# Side-chain edits in a nanobody against prolyl oligopeptidase

The target is a bacterial prolyl oligopeptidase, possibly a single domain of it.

Target sequence: MISFAQVRIARPTNQLTKVIPFYTEGLGLPQLSSFTDHAGYSGVMVGLPGREYHLEFTQHEAGSPGAAPTKDNLLVLYIPDPTEFSKAVVRLQNLGYFPVSPENPYWQDKSFTFEDPDGWRVVLFRGTWGEVE

Starting nanobody, numbered sequentially rather than by an antibody scheme: EVQLVESGGGVVQPGGSLRLSCAASGFLFDLLFMSWVRQAPGKGPEWVSYINFDGGTIRYADSVKGRFTISRDNSKNTLYLQMNSLRPEDTALYYCAKPSARSPTKSFDLSSQGTLVTVSS

All structures and binding effects described here are computed predictions, not measurements.

## Trial 1: L31F

Binder L31, in the first complementarity-determining region (CDR1), rests against target helix residues F85 and S86 and forms a backbone hydrogen bond with target Q93. In the predictions, L31F appears detrimental to binding.

The variant cannot be placed reliably on the target. A rigid aromatic ring may fit beside this helix less easily than leucine does. The starting sequence remains the working design.

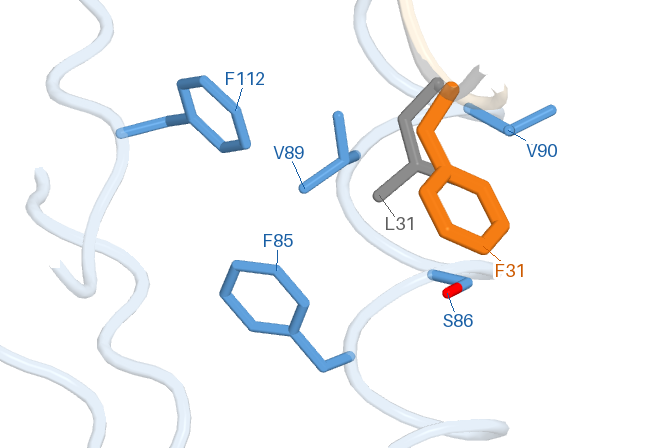
L31F laid onto the earlier design's pose, with the old side chain gray, the new one orange, and target F85, S86, V89, V90 and F112 blue. Dashes in these pictures mark polar contacts in a single prediction; the text goes by what most predictions agree on, which may be fewer bonds.

## Trial 2: R102Y

Binder R102, in CDR3, hydrogen-bonds to the target backbone at L95 and G96 and lies against target G96 and Y97. If R102Y is engineered into this binder, the target is predicted to find it a looser partner.

No dependable binding geometry emerges. The stiff, bulky ring of tyrosine may be awkward where the target helix gives way to a loop. R102 stays.

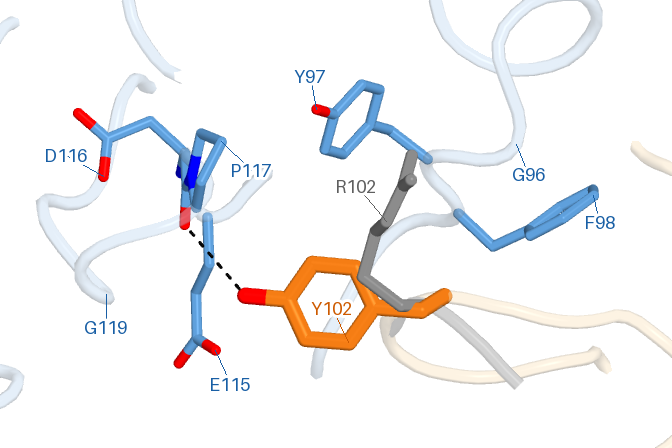
R102Y with nearby target residues, including G96, Y97, F98 and E115.

## Trial 3: A101F

Binder A101, also in CDR3, pairs with target F98 through a hydrogen bond between their backbones. A101F is expected to weaken binding.

The modelled complex is too uncertain to assign contacts. Backbone pairing requires a close approach, which a large side chain could obstruct. The edit is dropped.

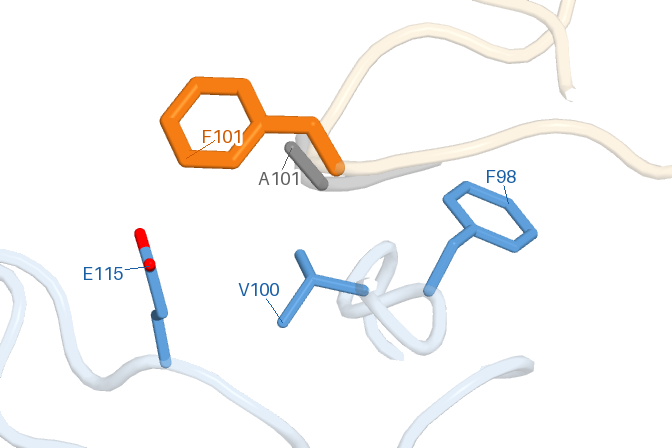
A101F beside target F98, V100 and E115.

## Trial 4: F33M

Binder F33, in CDR1, lies against target Q93 and F98 and makes a backbone hydrogen bond with Q93. When introduced into this binder, F33M impairs predicted binding to the target.

The variant has no well-defined placement. Methionine is hydrophobic, but its flexible chain probably substitutes poorly for the flat face of a ring. The working design keeps F33.

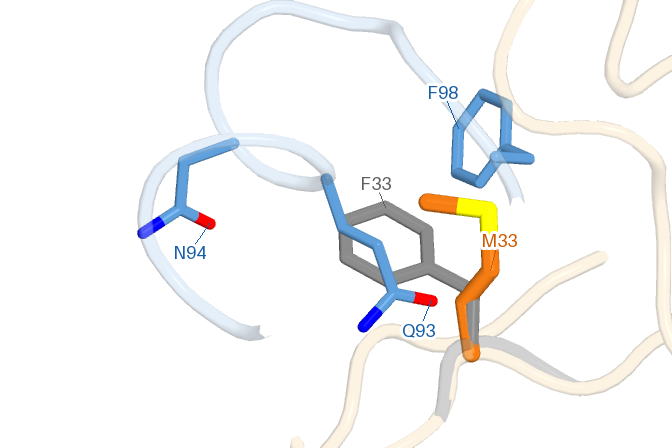
F33M overlaid on the earlier design's pose, with target Q93, N94 and F98.

## Trial 5: S100K

Binder S100, in CDR3, only grazes target loop residues F98, P99 and V100. For binding to the target, S100K is computed to be detrimental.

The prediction leaves the new contacts unresolved. A long, charged lysine may be hard to accommodate so near the target loop, even though serine makes little contact there. S100 is retained.

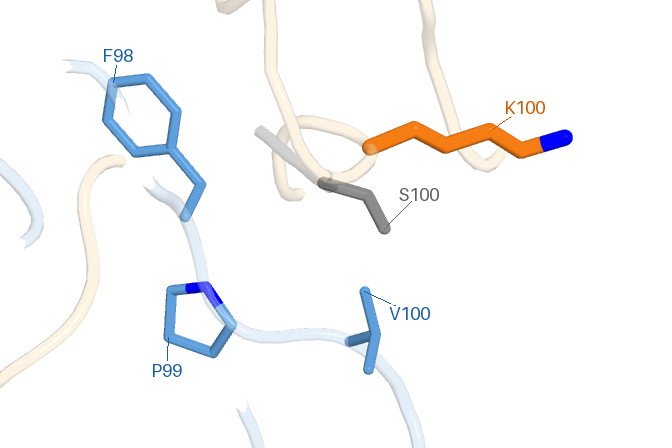
S100K alongside target F98, P99 and V100.

## Trial 6: F33L

This edit puts leucine in place of binder F33, the aromatic residue touching target Q93 and F98. Variant F33L is predicted to be affinity-lowering.

As with methionine, no trustworthy arrangement of the complex results. The two edits together suggest that hydrophobicity alone is insufficient, and that the position needs the size or flatness of a ring. F33 stays.

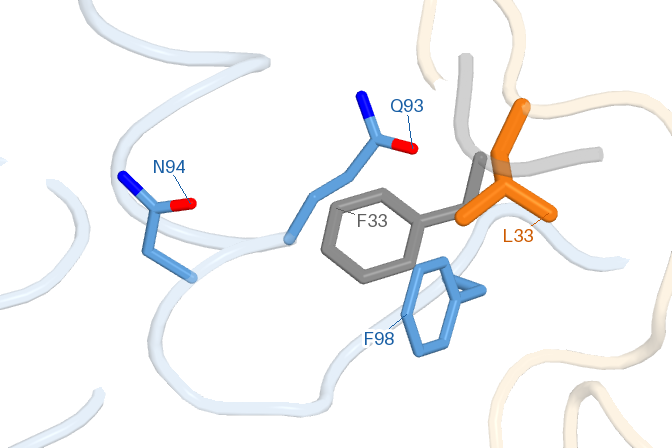
F33L near target Q93, N94 and F98.

## Trial 7: L28M

Binder L28, in CDR1, touches F112 on a target strand. In the model, L28M appears beneficial to binding.

M28 keeps that contact and also reaches target F85 and K110, while binder L31 gains a contact with target F112. The longer, unbranched side chain probably lets these residues form a more continuous nonpolar cluster. L28M enters the working design.

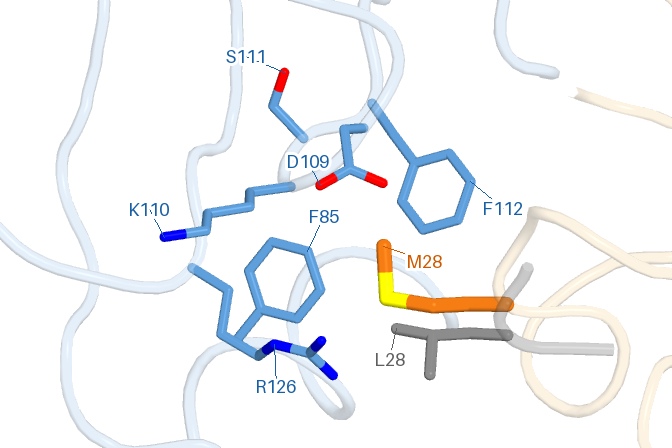
L28M among target residues including F85, K110, S111 and F112.

## Trial 8: L32D

Binder L32, in CDR1, sits against the rings of target P99 and F112. With L32D engineered into the binder, the target is expected to find it a much looser partner.

The model finds no convincing way to seat the variant. Aspartate would remove hydrophobic contact and bring a charge against a nonpolar surface, probably at a high cost in lost hydration. L32 is kept.

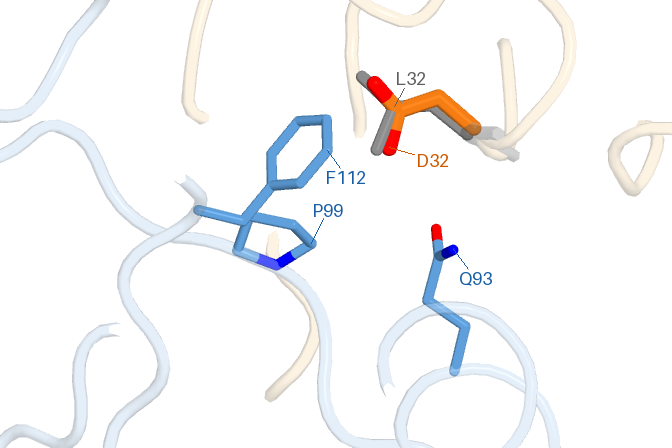
L32D laid onto the earlier design's pose, with target Q93, P99 and F112.

## Trial 9: R102A

In the working design, binder R102 hydrogen-bonds to the backbone of target G96 and leans on target Y97. R102A is expected to leave binding about as it is.

A102 gives up both interactions and merely brushes target F98. The arginine contacts may therefore be worth little here, perhaps only repaying the cost of ordering a long side chain. With no clear gain, the edit is not carried forward.

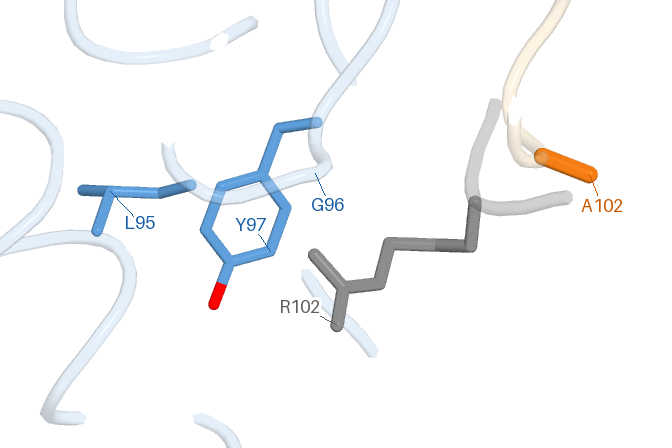
R102A next to target L95, G96 and Y97.

## Trial 10: L31Q

Binder L31 now touches target F85, S86 and F112 and retains its backbone hydrogen bond with target Q93. When introduced into this binder, L31Q severely impairs predicted binding.

The variant's position on the target is uncertain. Glutamine would set a polar amide among aromatic rings that likely favor a hydrocarbon neighbor. Together with L31F, this suggests that both shape and nonpolar character matter. L31 remains.

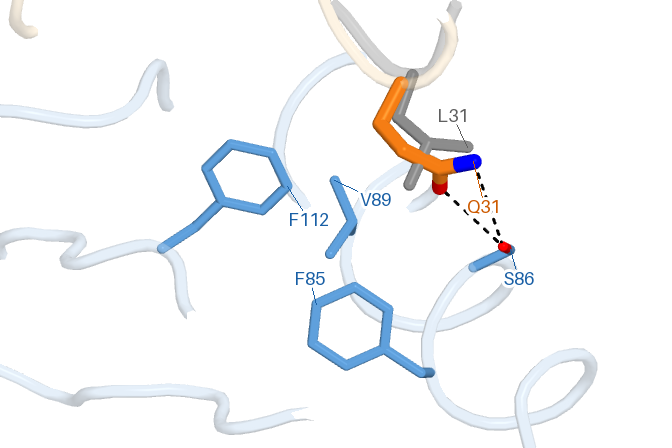
L31Q with target F85, S86, V89 and F112.

## Trial 11: R102K

Lysine preserves the positive charge of binder R102, which contacts target Y97 and the backbone of target G96. Variant R102K is predicted to be roughly affinity-preserving.

K102 loses the hydrogen bond and makes only glancing contact with target G96. Since alanine fares about as well, neither the charge nor that bond seems essential in this working design. R102 is left in place.

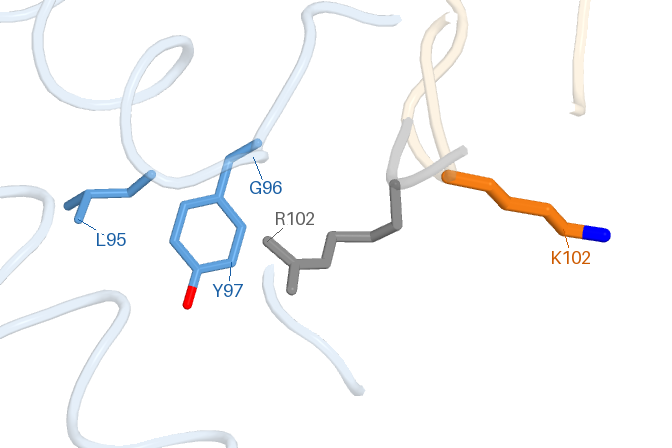
R102K beside target L95, G96 and Y97.

## Trial 12: F33W

Tryptophan replaces binder F33, which rests on target Q93 and F98 and has a backbone hydrogen bond with Q93. For binding to the target, F33W is predicted to be strongly beneficial.

W33 has the same partners and the same hydrogen bond, so these contacts alone do not explain the gain. The broader indole ring may cover the surface more fully, consistent with the poorer results for methionine and leucine. F33W joins L28M in the working design.

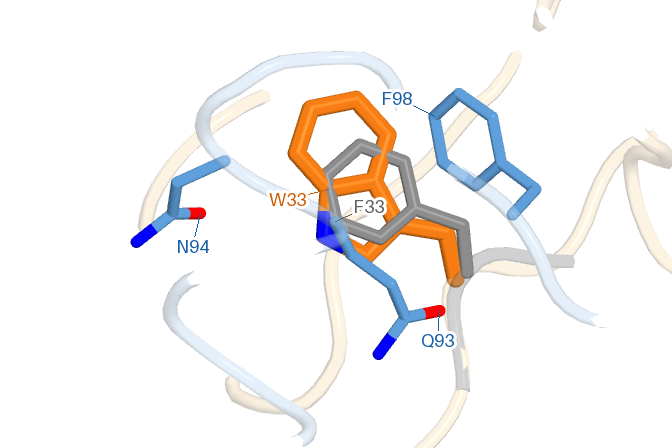
F33W with target Q93, N94 and F98.

## Trial 13: R102T

With W33 present, binder R102 hydrogen-bonds to target Y97 as well as lying against it, and still bonds to the backbone of target G96. R102T appears detrimental to modelled binding.

T102 only skims target G96, Y97 and F98, and binder M28 loses contact with target K110. Because alanine and lysine are tolerated in earlier trials, the loss of arginine is an incomplete explanation. Arginine may matter more with its added bond, or the β-branched threonine may disturb the loop. The edit is set aside.

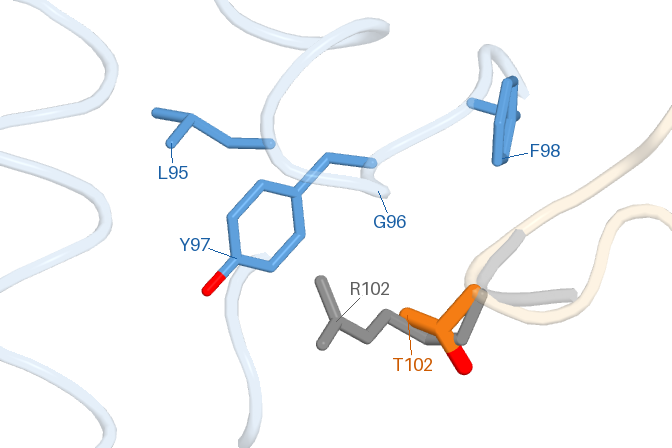
R102T near target L95, G96, Y97 and F98.

## Trial 14: W33M

Binder W33 covers target Q93 and F98 and makes the backbone hydrogen bond with Q93. If W33M is engineered into this binder, the target is predicted to find it a far looser partner.

Methionine again yields no reliable picture of the complex. The penalty is larger than for F33M, as would follow if tryptophan contributes more packing than phenylalanine. W33 is retained.

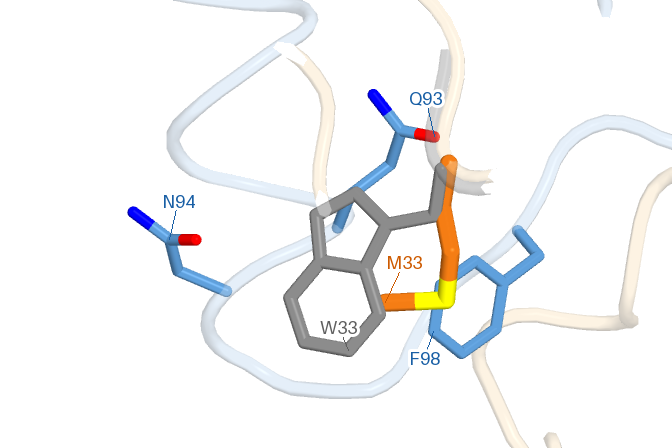
W33M overlaid on the earlier design's pose, with target Q93, N94 and F98.

## Trial 15: A101G

Glycine removes the methyl group of binder A101, whose backbone is hydrogen-bonded to that of target F98. A101G is expected to improve binding greatly.

G101 keeps this bond, and others form around it. Binder K98 and S100 now hydrogen-bond to the backbone of target P99, and binder D109 to the backbone of target S101. Glycine's small size or conformational freedom probably lets CDR3 settle along the target loop, which also fits the penalty for A101F. The edit enters the working design.

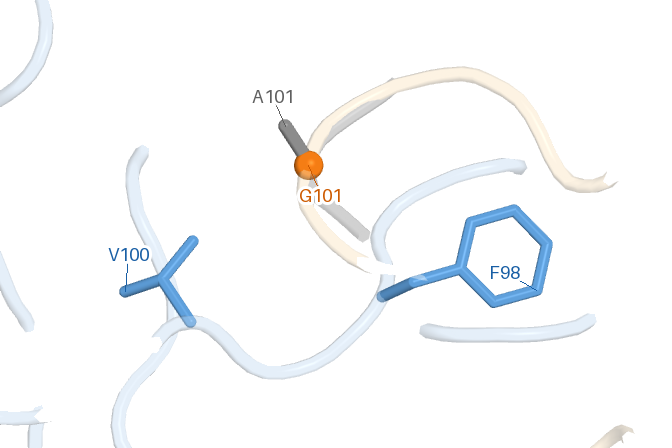
A101G beside target F98 and V100.

## The resulting design

The best design of the series carries L28M, F33W and A101G. Its predicted binding is far better than that of the starting nanobody, and its interface is modelled with confidence.

Final sequence: EVQLVESGGGVVQPGGSLRLSCAASGFMFDLLWMSWVRQAPGKGPEWVSYINFDGGTIRYADSVKGRFTISRDNSKNTLYLQMNSLRPEDTALYYCAKPSGRSPTKSFDLSSQGTLVTVSS

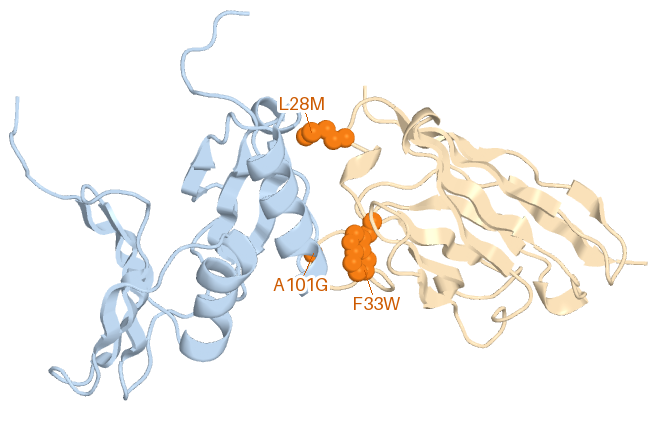
The whole final complex, with the target pale blue, the binder pale orange, and the side chains that differ from the start as orange spheres.

## What this target wants from a binder

The predictions favor a nonpolar CDR1 surface against target F85, P99 and F112. Methionine suits binder position 28, apparently for its reach, and leucine suits positions 31 and 32. Binder position 33 favors a broad aromatic ring over target Q93 and F98, with tryptophan ahead of phenylalanine, and phenylalanine ahead of methionine or leucine.

In CDR3, the predictions favor hydrogen bonds to the target backbone at F98, P99 and S101, with glycine at binder position 101 and serine rather than lysine at 100. Binder position 102 is more permissive: arginine is retained, but alanine and lysine do about as well where tried. Binder P99 and P104 also touch target F98, and binder F53 touches target V90, though no edit tests their importance.

The largest predicted penalties come from glutamine at binder position 31, aspartate at 32, and methionine in place of W33. Smaller ones argue against phenylalanine at 31 or 101, and against tyrosine or threonine at 102.